Client: What is the target, and where does the binder sit?

Consultant: It is an addiction module antidote protein from Nitrobacteraceae, possibly just one domain. The site is a mostly helical, hydrophobic surface with charged edges, covered by the first two helices of a 77-residue minibinder.

Client: Here is the target: MTKIKQHDAAEYLDSPETIAAYITKALESGDPSLIAMAIGVAARAKGIGEVAEKVGLSRENLYLSLGGEAKPEFSTILKVLQAVEIGLIARPAQNQAASKGEADGLVETVDLLRPHIDSR

And the starting binder: SSSSFDARDFYRNAKSLLNIPIDDEDEEEAKFARAAIQFGINFYKYLLKNYGDQLSKEDIEEAKEFIRKAEEKLASN

Modelled complex:
Amino acid sequence: MTKIKQHDAAEYLDSPETIAAYITKALESGDPSLIAMAIGVAARAKGIGEVAEKVGLSRENLYLSLGGEAKPEFSTILKVLQAVEIGLIARPAQNQAASKGEADGLVETVDLLRPHIDSR
Amino acid sequence: SSSSFDARDFYRNAKSLLNIPIDDEDEEEAKFARAAIQFGINFYKYLLKNYGDQLSKEDIEEAKEFIRKAEEKLASN
């Protein structure tokens, strides 16, 4: 049972900042089902019982609501986000609207930061 | 920027759901455990179906094995 490469060194969801980054990535996909399921993962990381209580659902029903089979009301999504200490703010879409579903766009890395430091 | 999407980031927290024990002696906890495991199954199935071409062949096989084991666990009570 030796696990040499059991997973990449991915970040754990152990802070509001890491949860926000995780949910932001899901939002950029433009995929409502993925977004709901990612929010469910964040709710589990925060504490599924605590989140369910704040939302007014049982733990079971919270998972069902966010599990991709249901279409949760937006009010449910907002309550869960609030329970995991995430606020929403709107910003303009950039080069790649999340609703397009294409994420293969290499981040528009501006080559302004090239490693040619000859002015030392 | 953070425009790139990495489906593997979403796998990480779902894999542990397979390890949740189903205790038939506690009906409320058993229902919760089954819902949690089913959530993980749905998540992996969705990622495979809609984002599978962003995964390596090895990751796809691991995800399929997870789903198979999880569904077997739910079926066996």

Consultant: All structures and outcomes here are computed, not measured. Each trial edits the best binder so far, the template, and is compared with it.

Client: The first trial puts isoleucine in place of Ala36, which touches target Tyr63, and asparagine in place of Leu47, which grazes target Leu34. Does this make a weaker predicted binder?

Consultant: Yes, far weaker, with no reliable placement on the target. Isoleucine may crowd the tyrosine, or losing leucine may loosen the binder's fold.

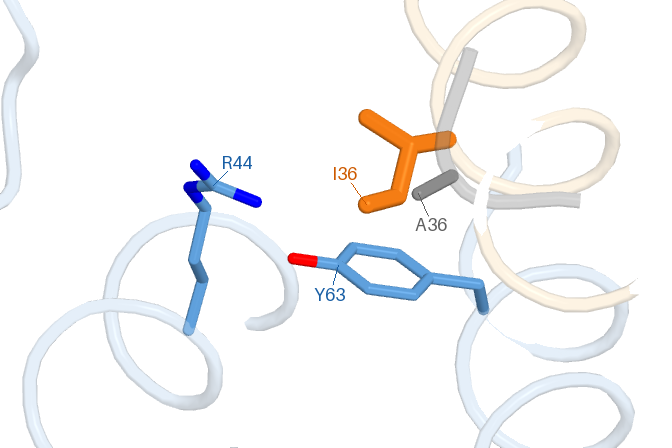
Isoleucine in place of Ala36 near target Arg44 and Tyr63, with the old side chain gray, the new orange and target residues blue. Each close-up shows one of several predicted models, with close polar atoms joined by dashes; the description keeps to bonds found in a majority of the models.

Client: Next is leucine in place of Phe39 and tyrosine in place of Phe43. Both original rings touch target Met37 and Val41, and binder Phe39 also reaches target Gly40, Tyr63, Leu66 and Gly67. Would this be a stronger or weaker candidate?

Consultant: Much weaker, the prediction suggests, and no clear complex emerges. Shrinking one side chain and adding a hydroxyl to the other may spoil a close hydrophobic fit.

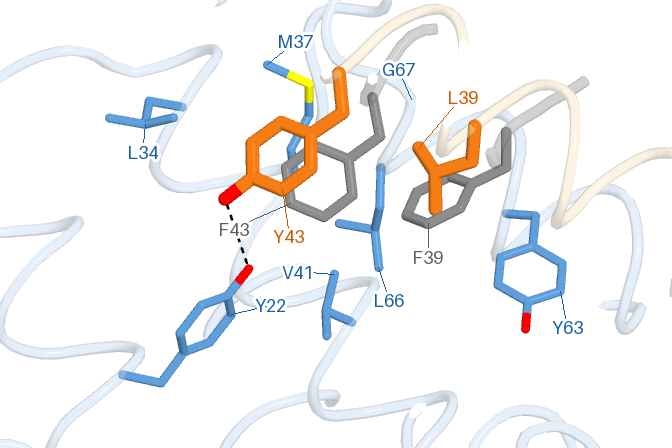
Leucine in place of Phe39 and tyrosine in place of Phe43, near target Met37, Val41 and Tyr63.

Client: Binder Ala35 lies against target Glu60 and Tyr63, and binder Asn42 hydrogen-bonds to the backbone of target Gly67. Is the interaction likely to be reinforced by lysine in place of Ala35 and leucine in place of Asn42?

Consultant: No, it is predicted to be badly undermined, leaving the binder's position uncertain. Lysine may lack room, and leucine's side chain cannot hydrogen-bond.

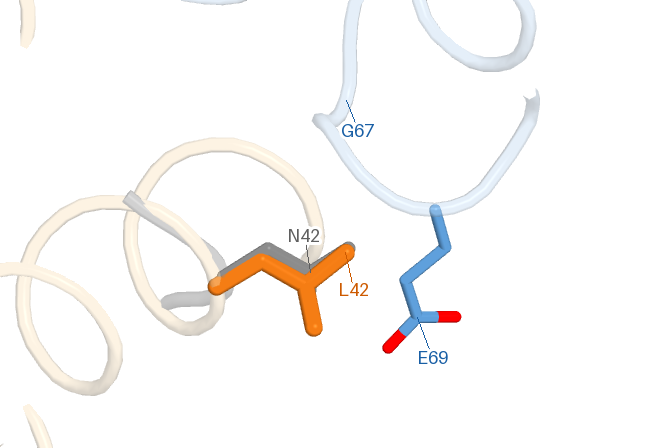
Leucine in place of Asn42, near target Gly67 and Glu69.

Client: How would glycine in place of Ser4, which has no lasting target contact, and serine in place of Asn13, which touches target Leu13, change the interaction?

Consultant: Predicted binding hardly changes, so the template stays. Binder Ser13 hydrogen-bonds to target Tyr22, while binder Ser16 loses its bond to target Arg44, perhaps an even trade.

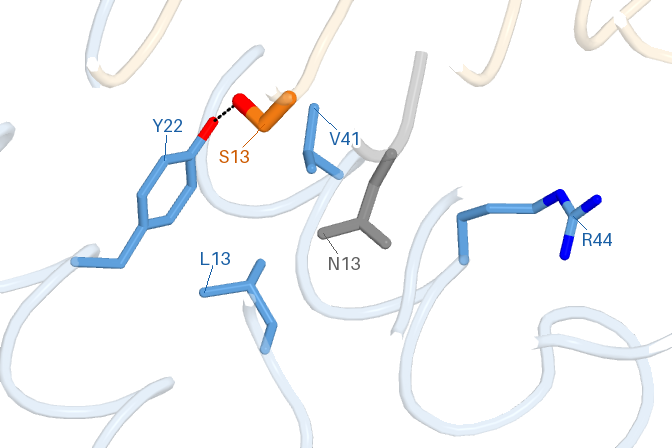
Serine in place of Asn13, near target Leu13, Tyr22 and Arg44.

Client: Now glutamate in place of Arg8, which has no regular target partner, and aspartate in place of Tyr46, which hydrogen-bonds to target Asp31 and touches target Ser33, Leu34 and Met37. True or false: modelled binding is looser than the template's.

Consultant: True, by a wide margin, and no dependable arrangement appears. The new aspartate may repel target Asp31, though the charge reversal at binder position 8 could contribute.

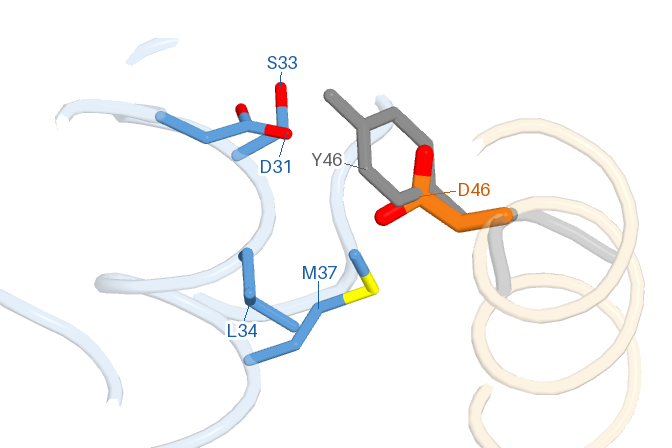
Aspartate in place of Tyr46, overlaid on the earlier pose near target Asp31 and Met37.

Client: Back to the rings over target Met37 and Val41. Does leucine in place of Phe39, with methionine in place of Phe43, weaken predicted binding?

Consultant: Yes, it does. Binder Leu39 falls short of target Leu66 and Gly67, and binder Met43 misses target Val41. Hydrophobicity alone seems insufficient to cover this surface.

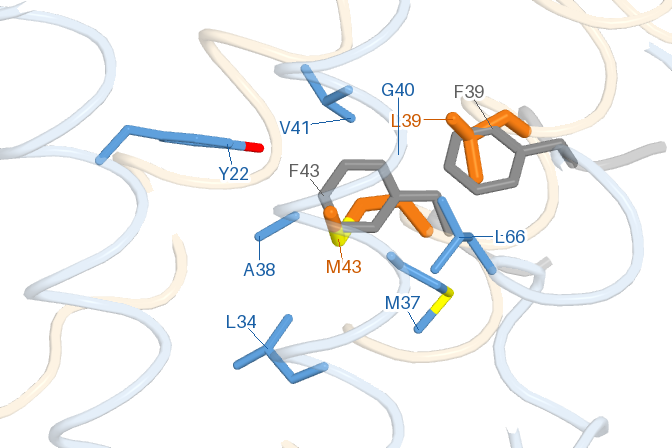
Leucine in place of Phe39 and methionine in place of Phe43, near target Met37, Val41 and Leu66.

Client: Take proline in place of Ser2, a loop residue clear of the target, and threonine in place of Tyr46, the partner of target Asp31. Can you say whether the binder attaches better?

Consultant: Yes, it is predicted to, and this becomes the template. Binder Thr46 touches only target Met37, and Pro2 makes no lasting contact, so the contacts don't explain the gain. The tyrosine's hydrogen bond appears dispensable.

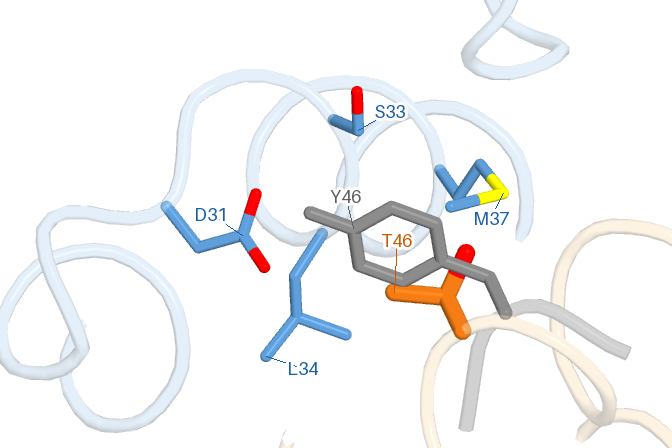
Threonine in place of Tyr46, near target Asp31, Leu34 and Met37.

Client: Would aspartate in place of Asn42, which bonds to target Gly67, and asparagine in place of Tyr51, which rests on target Leu34, give a stronger or weaker candidate?

Consultant: A far weaker one in the prediction, without a trustworthy pose. If the original amide donates a hydrogen bond to a backbone oxygen, aspartate could not replace it.

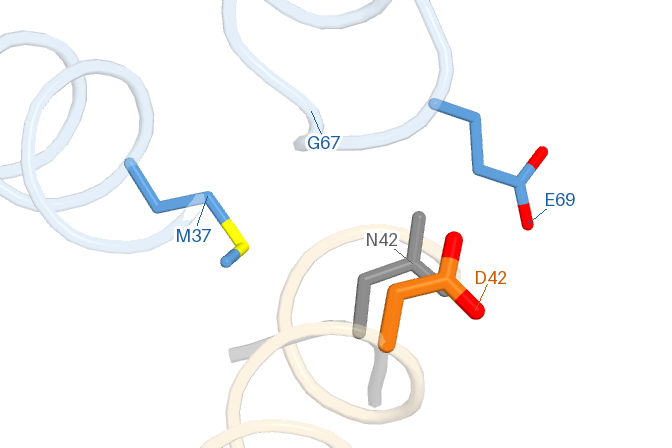
Aspartate in place of Asn42, overlaid on the earlier pose near target Gly67 and Glu69.

Client: Asparagine in place of Tyr51 returns, alongside serine in place of Asn13, which now touches target Tyr12 and Tyr22. Is the interaction likely to be reinforced?

Consultant: No, it is predicted to stay much as it is, and neither edit is kept. Binder Ser13 hydrogen-bonds to target Tyr22, while binder Asn51 only brushes target Leu34. That tolerance points toward Asp42 as the previous trial's main problem.

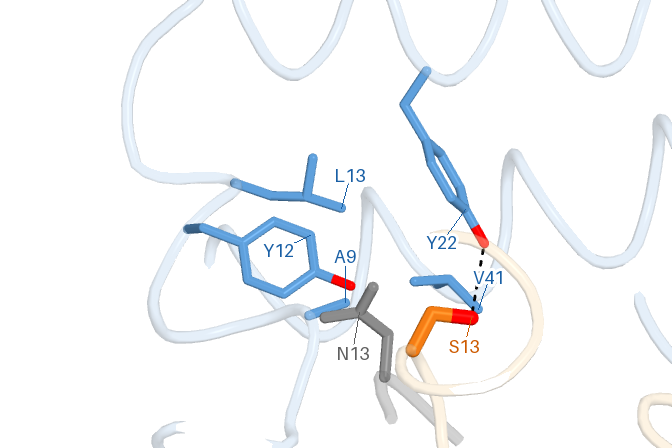
Serine in place of Asn13, near target Ala9, Tyr12 and Tyr22.

Client: How would valine in place of Leu17, which leans on target Arg44, and histidine in place of Phe43, now against target Met37, change the interaction?

Consultant: No real change is expected, and the template stands. Both contacts persist, and binder Val17 adds target Val41. Histidine's flat ring may stand in for phenylalanine's.

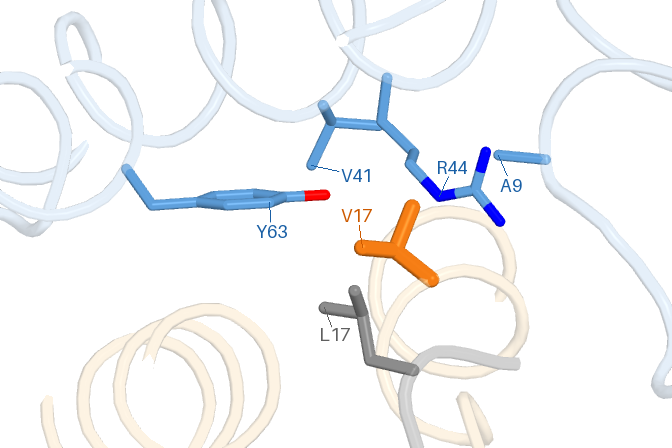
Valine in place of Leu17 near target Val41 and Arg44, with the old binder overlaid on the new pose.

Client: Next, tyrosine in place of Phe5, which touches target Leu34, and proline in place of Phe43, beside target Met37. True or false: predicted binding is less tight.

Consultant: True, far less. Binder Pro43 still meets the methionine, but the binder shifts, its Tyr5 has no stable contact, and its Phe39 leaves target Met37. Proline probably distorts the second helix, though the tyrosine may share the blame.

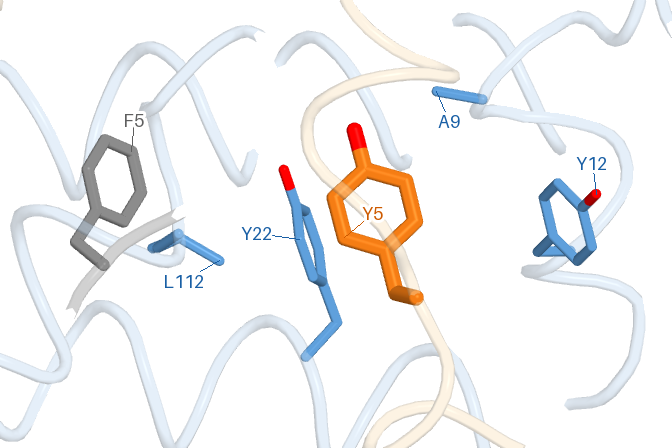
Tyrosine in place of Phe5 near target Tyr12 and Tyr22, with the old binder overlaid on the new pose.

Client: Binder Phe32 touches target Ile48, Arg59 and Tyr63, and binder Asn42 bonds to target Gly67. Does glutamate in place of Phe32, with phenylalanine in place of Asn42, make a weaker binder?

Consultant: Yes, weaker as modelled. Binder Glu32 forms a salt bridge with target Arg59 but leaves target Tyr63, while binder Phe42 lies on target Gly67 and Gly68 without the hydrogen bond. The new charge pair apparently cannot cover those losses.

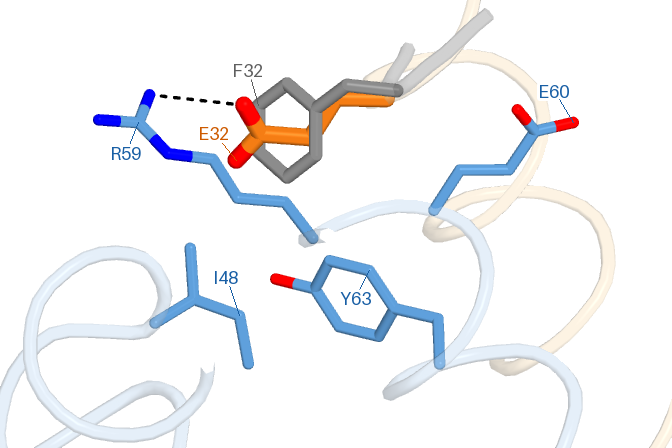
Glutamate in place of Phe32, near target Ile48, Arg59 and Tyr63.

Client: With arginine in place of Lys31, which scarcely reaches target Glu60, and valine in place of that same Phe32, does the binder attach better?

Consultant: Yes, better in the prediction, and both edits join the template. Binder Val32 keeps only target Arg59, but salt bridges link binder Arg31 to target Glu60 and binder Glu28 to target Arg59. Matching this edge's charges may matter more than a large ring, though neither edit is tested alone.

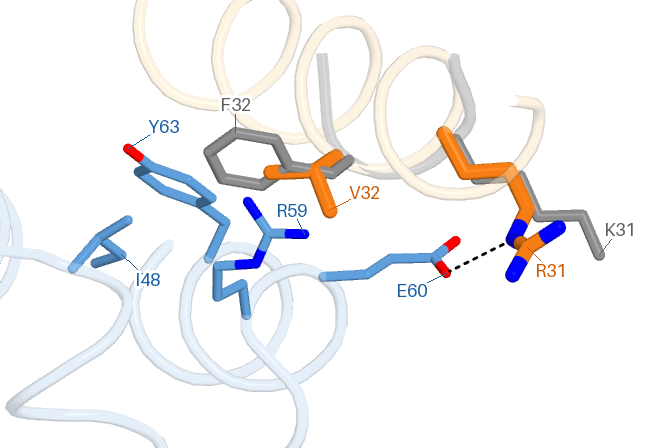
Arginine in place of Lys31 and valine in place of Phe32, near target Arg59 and Glu60.

Client: Binder Asn13 now bonds to the backbone of target Glu11 and touches its neighbours and target Tyr22; binder Leu17 meets target Arg44. Would serine in place of Asn13 and phenylalanine in place of Leu17 give a stronger or weaker candidate?

Consultant: Stronger, the prediction suggests, and both are kept. Binder Phe17 spans target Val41, Arg44 and Tyr63, while binder Ser13 and Ser16 hydrogen-bond to target Tyr22 and Arg44 respectively. Ser13 brings no net gain in its earlier pairings, so the ring's reach, or the combination, probably matters.

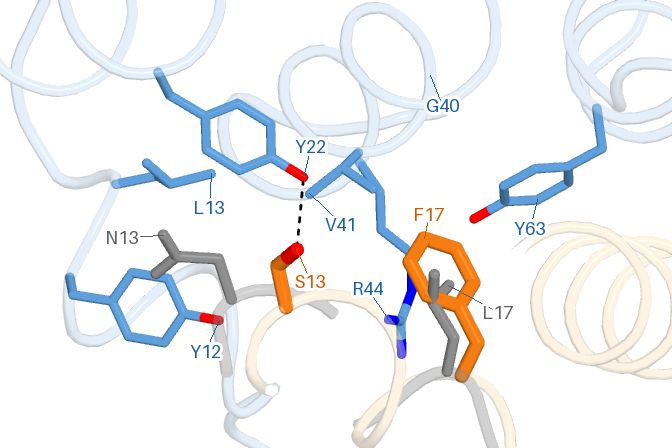
Serine in place of Asn13 and phenylalanine in place of Leu17, near target Tyr22, Val41, Arg44 and Tyr63.

Client: Is the interaction likely to be reinforced by proline in place of Gly52 and leucine in place of Asp59? Neither original residue holds a target contact.

Consultant: Yes, it is predicted to be, making this the template. The new residues also stay off the target, so contacts offer no explanation. An effect on the binder's fold is possible.

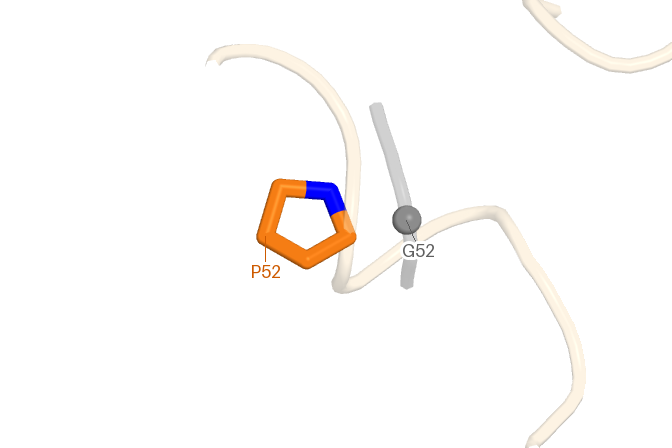
Proline in place of Gly52, with no target residue close enough to draw.

Client: Binder Phe17 covers target Val41, Arg44 and Tyr63, and binder Tyr51 bonds to target Asp31 and touches target Leu34. How would glutamate in place of Phe17 and alanine in place of Tyr51 change the interaction?

Consultant: They would greatly weaken predicted binding. Binder Glu17 makes a salt bridge with target Arg44 but loses the ring's other partners, and Ala51 loses touch with the target. Again, a salt bridge seems poor compensation for lost packing and hydrogen bonding.

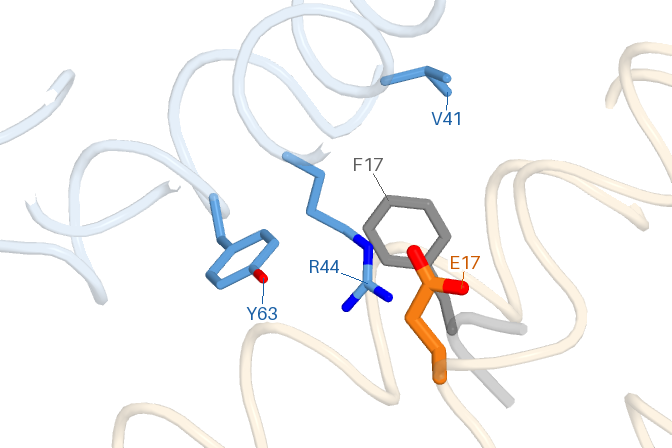
Glutamate in place of Phe17, near target Val41, Arg44 and Tyr63.

Client: Consider phenylalanine in place of Pro21, a loop residue without a firm target contact, and aspartate in place of Asn50, which hydrogen-bonds to target Asp31. True or false: computed binding is looser than the template's.

Consultant: True, much looser. The binder moves, neither new residue engages the target, and binder Tyr51 no longer rests on target Asp31. Repulsion between the aspartates is plausible, as is an altered loop.

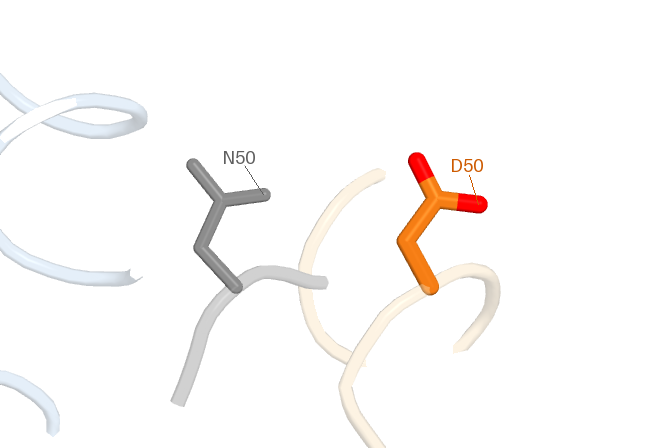
Aspartate in place of Asn50, with the old binder overlaid on the new pose and no target residue close enough to draw.

Client: Which design is best overall?

Consultant: The one carrying Pro2, Ser13, Phe17, Arg31, Val32, Thr46, Pro52 and Leu59. It is predicted to be far better than the start, with a confidently modelled interface: SPSSFDARDFYRSAKSFLNIPIDDEDEEEARVARAAIQFGINFYKTLLKNYPDQLSKELIEEAKEFIRKAEEKLASN

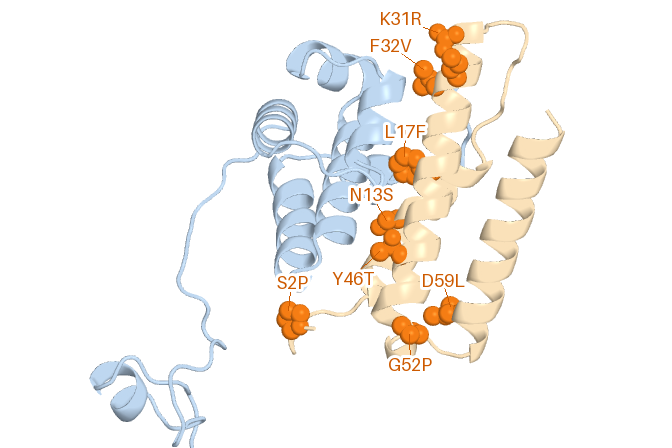
The final complex, with the target pale blue, the binder pale orange and side chains that differ from the start as orange spheres.

Client: So what does this target want from a binder?

Consultant: The predictions favor an aromatic centre: binder Phe17, Phe39 and Phe43 over the patch around target Met37, Val41 and Tyr63, with histidine apparently tolerated at 43. The best design also keeps small alanines at 35 and 36, Phe5 against target Leu34, and the untested Phe10 against target Tyr22. Binder positions 32 and 46 can be as small as valine and threonine.

Around the rim, they favor matched polar partners: binder Arg31 for target Glu60, binder Glu28 and Glu29 for target Arg59, binder Ser13 for target Tyr22, binder Asn42 for the backbone of target Gly67, and binder Asn50 and Tyr51 for target Asp31.

They disfavor acids facing target Asp31, losing the amide at binder position 42, bulk at 35 or 36, proline midway along the second helix, and giving up central packing for a salt bridge. Because the edits come in pairs, each single-position preference remains an inference.